# A nanobody against an antibiotic biosynthesis monooxygenase

The target was an alphaproteobacterial antibiotic biosynthesis monooxygenase, or possibly one domain of it. All structures and binding outcomes here were computed, not measured.

Target sequence: MISLSAIVPAKPGSEAAMKAALMDMAAYVRDNEPGTVDYYISQGIERPQIFTTYERFTDQAALEAHNGSDAIAKFFEIAQPLLDGEILVFIGSEVSTRADRG

Starting nanobody: EVQLVESGGGLVQPGGSLRLSCAASGRIFDIFNMGWFRQAPGKGRELVASIDKRDDSTYYPDSVEGRFTISRDNAKRMVYLQMNSLRAEDTAVYYCAALLNLNSAFDPFYWGQGTQVTVSS

Backbone model:
Amino acid sequence: MISLSAIVPAKPGSEAAMKAALMDMAAYVRDNEPGTVDYYISQGIERPQIFTTYERFTDQAALEAHNGSDAIAKFFEIAQPLLDGEILVFIGSEVSTRADRG
Amino acid sequence: EVQLVESGGGLVQPGGSLRLSCAASGRIFDIFNMGWFRQAPGKGRELVASIDKRDDSTYYPDSVEGRFTISRDNAKRMVYLQMNSLRAEDTAVYYCAALLNLNSAFDPFYWGQGTQVTVSS
């Protein structure tokens, strides 16, 4: 399982627009990307302008399909004017999981 | 669809020069900073040049500064790496990469497939 963790900083006042753009991306992933196993988005409690994502892919091909999609390009077109700084990305291999939740 | 395609690698003697090219498809050129990384056998990938999308400012680590030059052609959506005064330790696979930020502590968003550069007598 390959993971992508991101920090997405929105300009103050653009939090709602950024949230909407991220939620649209998550809906696309749910409906169109079977290789994206999980796609989680959080908004900061103390800093609501800071969003984080945690994204789980079956393999490298699934990661590349997501990152190279037209949907991701559309997200960046919408998000770019909303950003306060740069998006930070880490890509990793999962070293822990929760046990079966029965 | 986004792709990065490198070309221009090959075999060269010490002291020689090569120019690497990276063709970027899609909207990658308008959104991302660009960089060149290299990976020598048994080592991790290391940044050797980057160019800021906003103002074309460049960065080079000490190991290549003065010898390597990154540039881009926005009309052709191409990124280049001019490598001069090549040394045996420059032997590596060279990768073009799309960067959301210029801090090398974070991962590139897209990678090319790589092109081999071999510096040997």

Residues are numbered sequentially along each chain, without an antibody scheme. The binder's CDR1 lay against a target helix, with R27 forming a salt bridge to E77, and I31 and F32 touching F76. Its CDR3 reached from the target's N67 and F76 to the strand spanning L88 to I91, while its N-terminus met target G68 and D70. Each variant was compared with the parent sequence, the best design up to that point.

1. The first variant was L100->R/F109->S, in CDR3. L100 had touched target F76 and I87, while F109 had touched N67, I72 and F76 and hydrogen-bonded to N67 through its backbone. In terms of predicted binding, the pair made the binder far inferior to the parent sequence. No reliable pose emerged. Charged and polar groups probably suited this oily patch poorly.

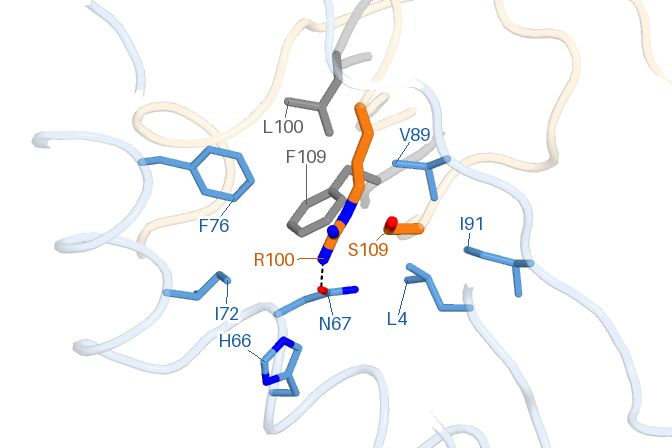
L100->R/F109->S near target N67, I72 and F76, with old side chains gray, new ones orange and target residues blue. Dashes in these pictures mark polar contacts in a single prediction; only those that persist from model to model count as bonds in the text.

2. Following L100->H, which altered only the leucine beside target F76 and I87, predicted binding was reduced. The model could not place the binder with confidence. A flat, polar imidazole presumably could not fill the space as leucine had.

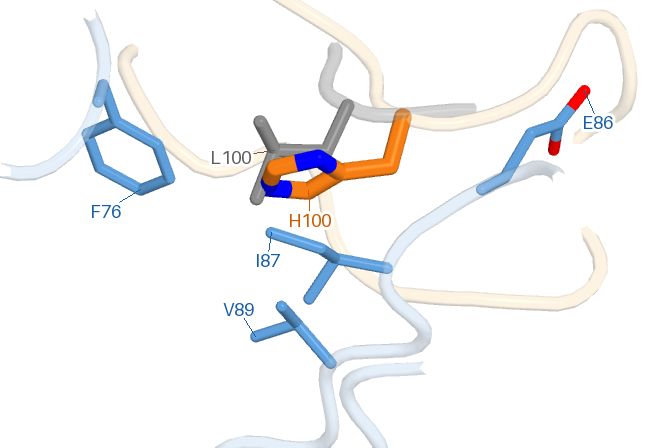
L100->H near target F76, I87 and V89.

3. F106->Y/D107->N changed the CDR3 segment along the target strand. F106 had rested on target L88 and F90, while D107 had touched F90 and I91 and hydrogen-bonded to the backbones of V89 and I91. With this variant, the binder was expected to bind much more loosely. Its pose was uncertain, and the two conservative replacements could not be judged separately.

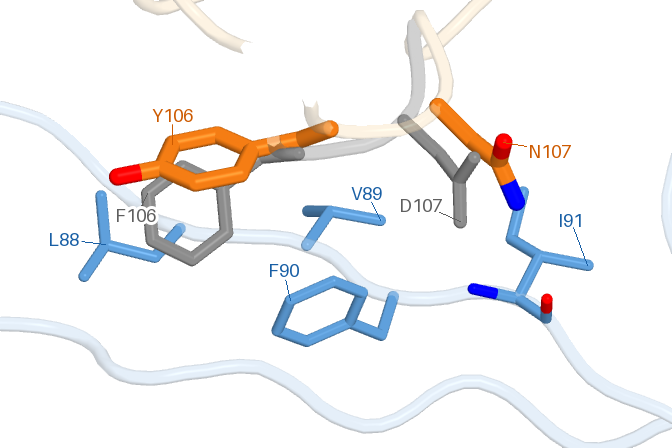
F106->Y/D107->N overlaid on the parent pose, near target L88 to I91.

4. F109->T/Y110->T replaced two CDR3 aromatics. F109 had lain against target N67, I72 and F76, and Y110 against N67 and G68, each with a hydrogen bond to N67. For binding, the variant was predicted to be far inferior. No dependable complex formed, perhaps because threonines were too short to cover the same surface.

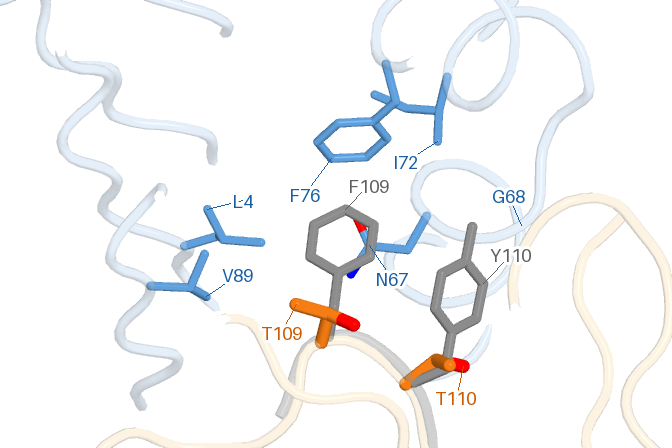
F109->T/Y110->T overlaid on the parent pose, near target N67, G68, I72 and F76.

5. L100->Y/F106->W enlarged the residues facing target F76 and I87, and L88 and F90, respectively. Following these replacements, computed binding was reduced. The pose was unresolved, so crowding by either larger side chain remained only a possibility.

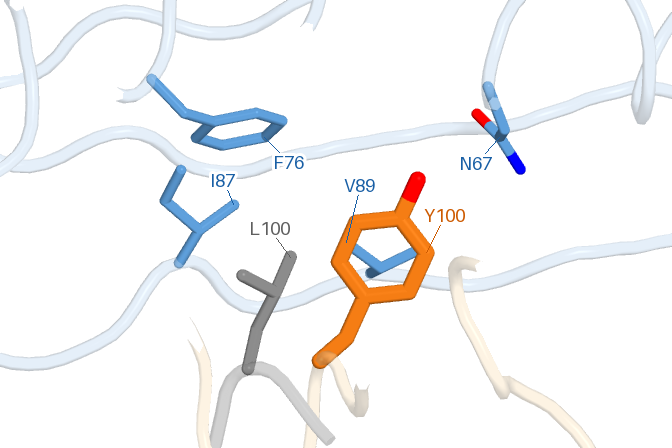
L100->Y near target F76, I87 and V89.

6. L100->I/Y110->E altered the leucine against target F76 and I87 and the tyrosine against N67 and G68. The binder was then predicted to hold the target much more loosely, and it had no convincing pose. Isoleucine's different branching, or a carboxylate in place of a ring, could have been responsible.

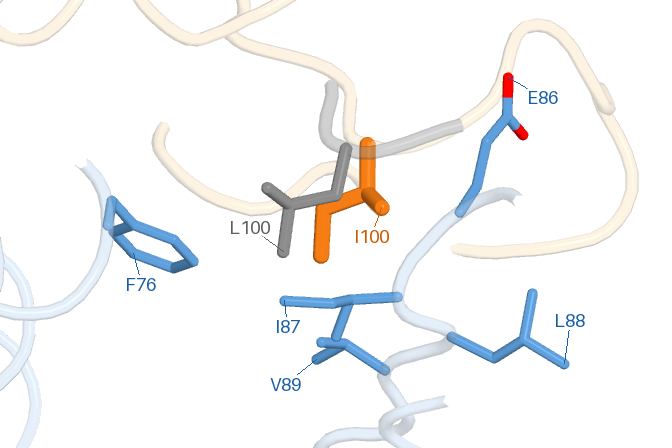
L100->I overlaid on the parent pose, near target F76, I87 and V89.

7. I31->F/F106->Y combined a CDR1 position that had touched only target F76 with the CDR3 ring on L88 and F90. In predicted binding, this variant was superior, and it became the parent sequence. F31 reached target F76, E77 and Q80, while Y106 kept its predecessor's partners. Wider coverage of the helix was a plausible cause, although neither replacement was tested alone.

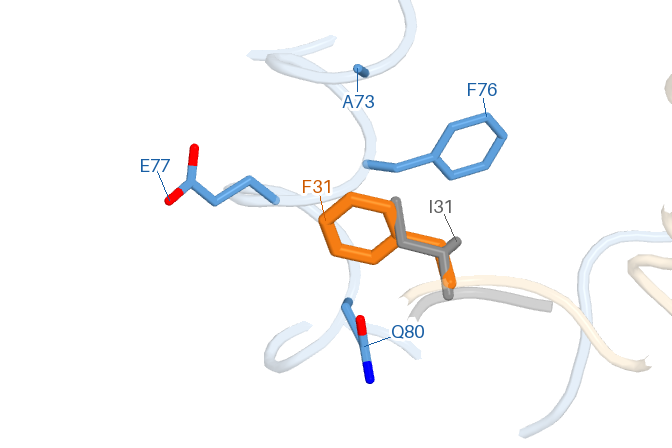
I31->F near target A73, F76, E77 and Q80.

8. Following F32->L, at a CDR1 residue that had touched target F76, modelled binding was enhanced, and the replacement was carried forward. L32 itself made no lasting contact. Binder R54 gained a salt bridge to target E86, while binder E1 and V2 lost their hydrogen bonds to D70 and G68. The smaller side chain may have let the binder settle differently.

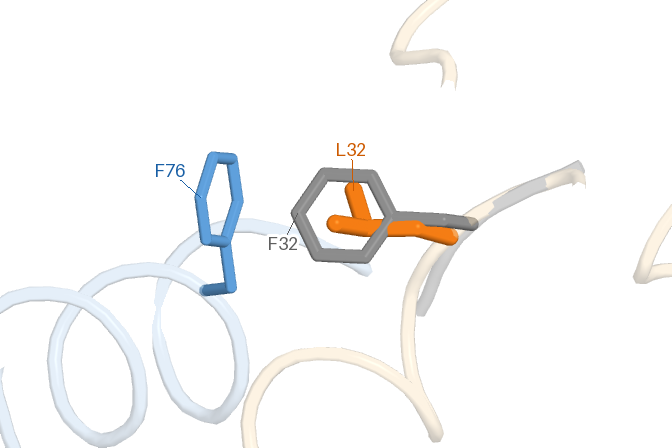
F32->L near target F76.

9. D107->N, now alone, neutralized the aspartate that touched target F90 and I91 and hydrogen-bonded to V89 and I91. The binder was expected to bind more loosely. N107 kept all these contacts, though the salt bridge from binder R54 to target E86 disappeared. The local contacts did not explain the decline, but a carboxylate may accept a backbone hydrogen bond more strongly than an amide.

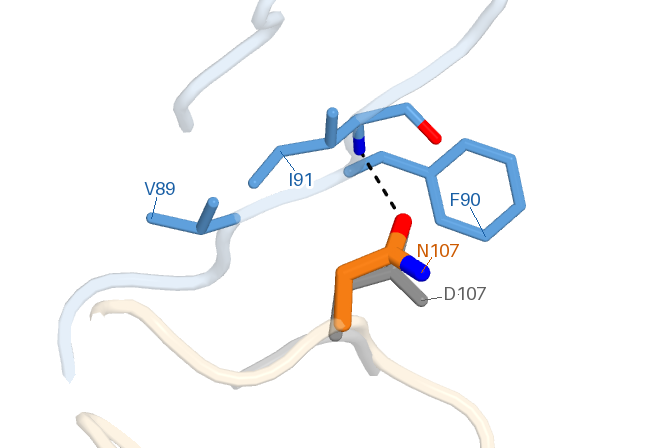
D107->N near target V89, F90 and I91.

10. S104->G changed a CDR3 residue with no persistent target contact. In terms of computed binding, it made the binder superior, and it was retained. G104 also stayed clear of the target, but binder F31 gained contact with target A73 and a backbone hydrogen bond to Q80, and binder L32 now met F76. Glycine's conformational freedom may have eased the fit. The R54 salt bridge was lost here too, suggesting that it was dispensable.

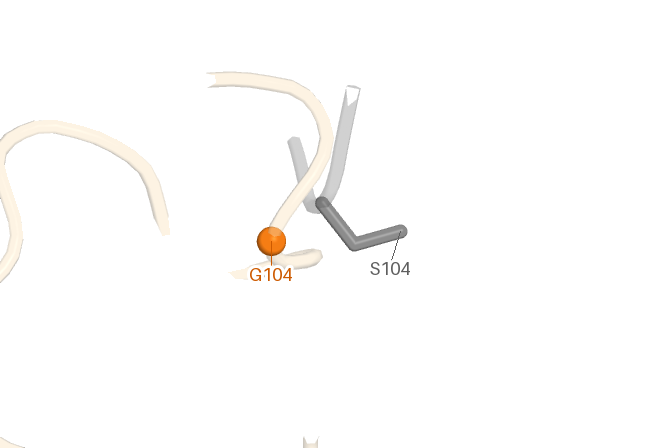
S104->G, with no target residue near enough to be drawn.

11. D107->E lengthened the residue that lay along target V89, F90 and I91 and hydrogen-bonded to V89 and I91. Following this replacement, predicted binding was greatly reduced. E107 still touched F90 and I91 but lost both hydrogen bonds, and binder F31 parted from target Q80. Charge alone was apparently insufficient, as one extra methylene seemed to disturb the pairing with the strand.

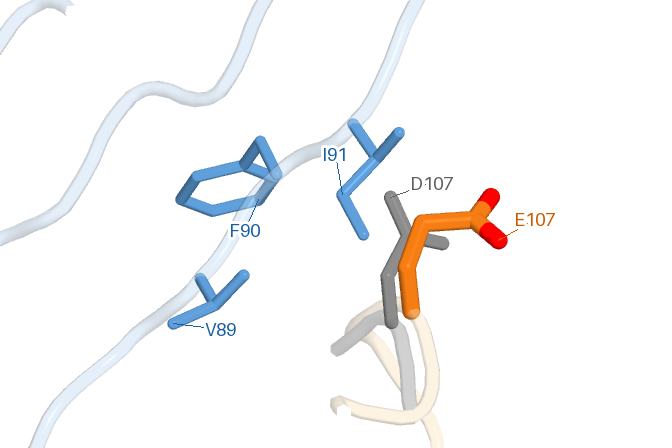
D107->E near target V89, F90 and I91.

12. I28->V/Y106->W involved a CDR1 residue against target I72, A73 and F76, and the CDR3 ring against L88 and F90. The binder was predicted to bind more tightly, and both replacements entered the parent sequence. V28 touched target G68, A73 and F76, while W106 stayed on L88 and F90. A snugger fit at the helix or a broader ring on the strand could have helped. Tryptophan's acceptability here cast suspicion on L100->Y in variant 5.

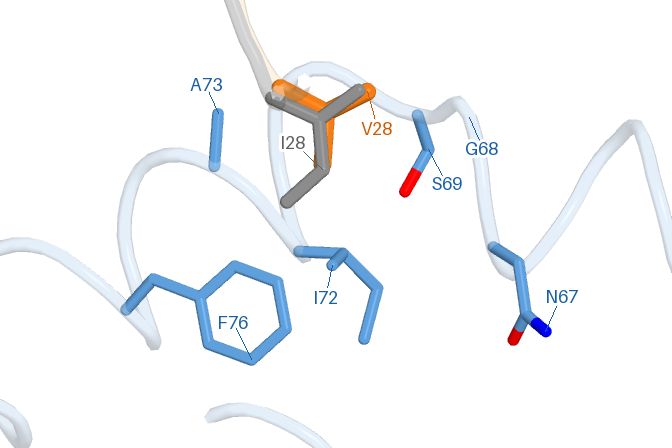
I28->V near target G68, I72, A73 and F76.

13. N101->K/F109->T replaced a CDR3 asparagine that only grazed target E86 and the phenylalanine now surrounded by target N67, I72, F76 and V89. For binding, the variant was computed to be far inferior. No trustworthy pose was found. Losing the ring seemed the likelier cause, though lysine's part was unknown.

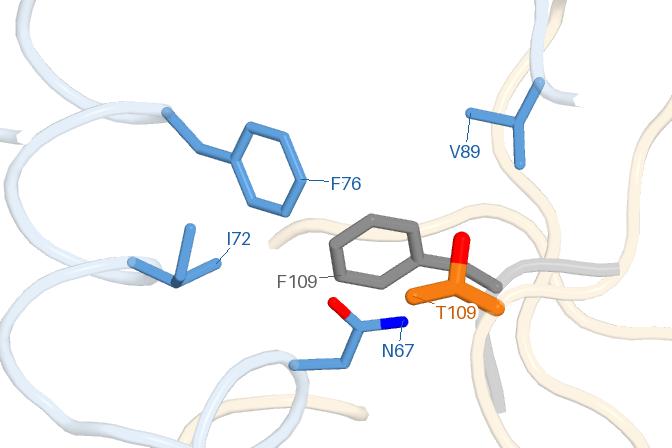
F109->T overlaid on the parent pose, near target N67, I72, F76 and V89.

14. F109->L/Y110->R changed that same phenylalanine and the tyrosine now covering target E64, N67 and G68. Following these replacements, expected binding fell sharply, and the binder's placement was uncertain. Leucine's hydrophobicity and arginine's potential attraction to E64 apparently did not make up for the two rings.

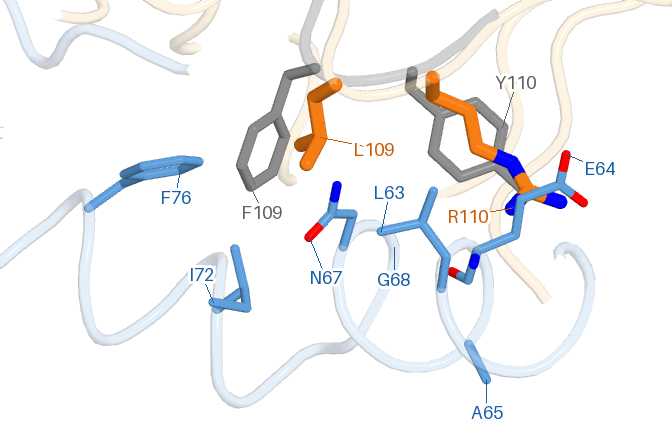
F109->L/Y110->R overlaid on the parent pose, near target E64, N67, I72 and F76.

15. D107->L/F109->Q replaced the aspartate bonded to target V89 and I91 and the ring against N67, I72, F76 and V89. The binder was predicted to bind far more loosely, with no settled pose. Leucine's side chain could not hydrogen-bond, and glutamine brought polarity to a largely nonpolar site, so either could have contributed.

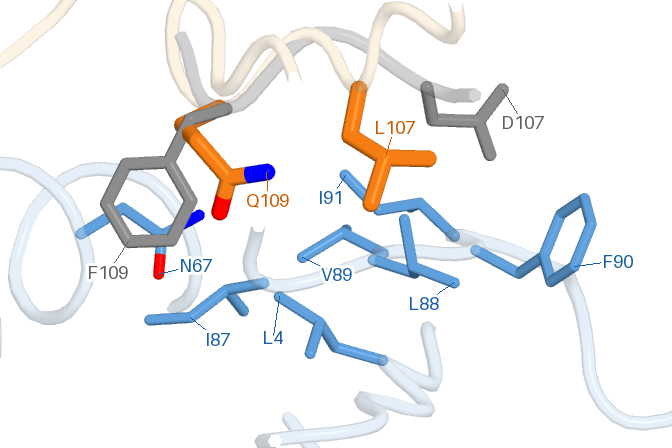
D107->L/F109->Q overlaid on the parent pose, near target N67, V89, F90 and I91.

16. F31->S/R54->I altered the ring spanning target A73, F76, E77 and Q80, whose backbone also bonded to Q80, and a CDR2 arginine then without a stable partner. In modelled binding, the variant was inferior. S31 touched only F76, and I54 merely brushed Q80. The reduced coverage of the helix probably mattered, in keeping with variant 7.

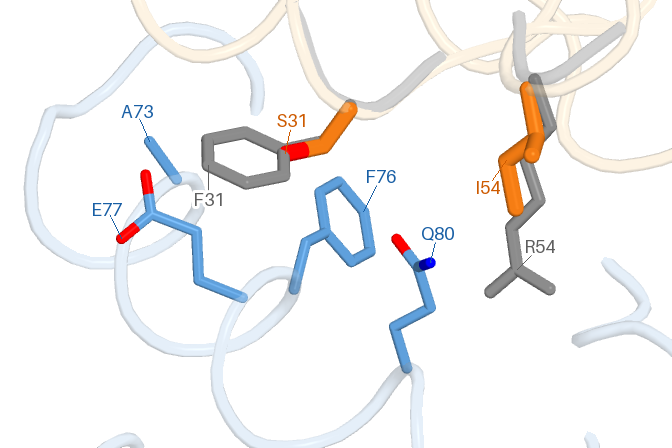
F31->S/R54->I near target A73, F76, E77 and Q80.

17. V28->Y/D107->Y placed tyrosines where valine had met target G68, A73 and F76 and aspartate had bonded to V89 and I91. Following this change, predicted binding was greatly reduced. No credible pose remained, and either ring may have been too bulky.

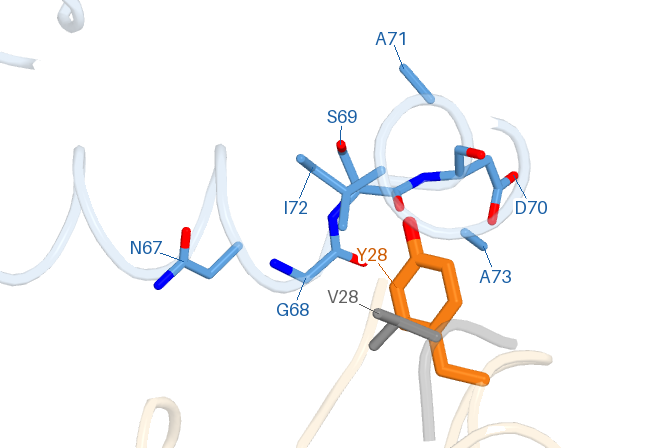
V28->Y overlaid on the parent pose, near target G68, I72 and A73.

The best design was variant 12, which differed from the start by I28->V/I31->F/F32->L/S104->G/F106->W. Its interface was modelled with confidence, and it was predicted to bind far better than the starting nanobody.

Final sequence: EVQLVESGGGLVQPGGSLRLSCAASGRVFDFLNMGWFRQAPGKGRELVASIDKRDDSTYYPDSVEGRFTISRDNAKRMVYLQMNSLRAEDTAVYYCAALLNLNGAWDPFYWGQGTQVTVSS

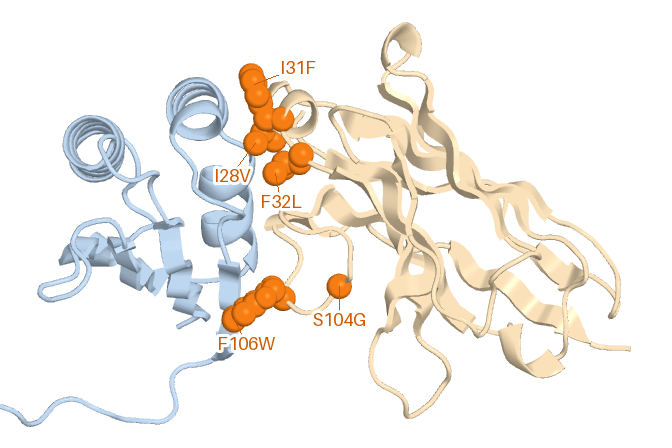
The final complex, with the target pale blue, the binder pale orange and side chains that differ from the start as orange spheres.

The predictions favored a binder that surrounded target F76 with nonpolar side chains while pairing with the neighboring strand. In CDR1, this meant a compact aliphatic residue at 28, phenylalanine at 31 and leucine at 32, with R27 bridging to target E77. In CDR3, it meant leucine at 100, glycine at 104, a large aromatic at 106 over target L88 and F90, and aspartate at 107 for the hydrogen bonds to V89 and I91. Binder F109 and Y110 completed the interface around target N67.

The predictions argued against histidine at 100 and against neutralizing or lengthening D107. Every variant that altered L100 or removed the ring at 109 or 110 also fared worse, as did those with tyrosine at 28 or serine at 31, although most of that evidence came from paired replacements.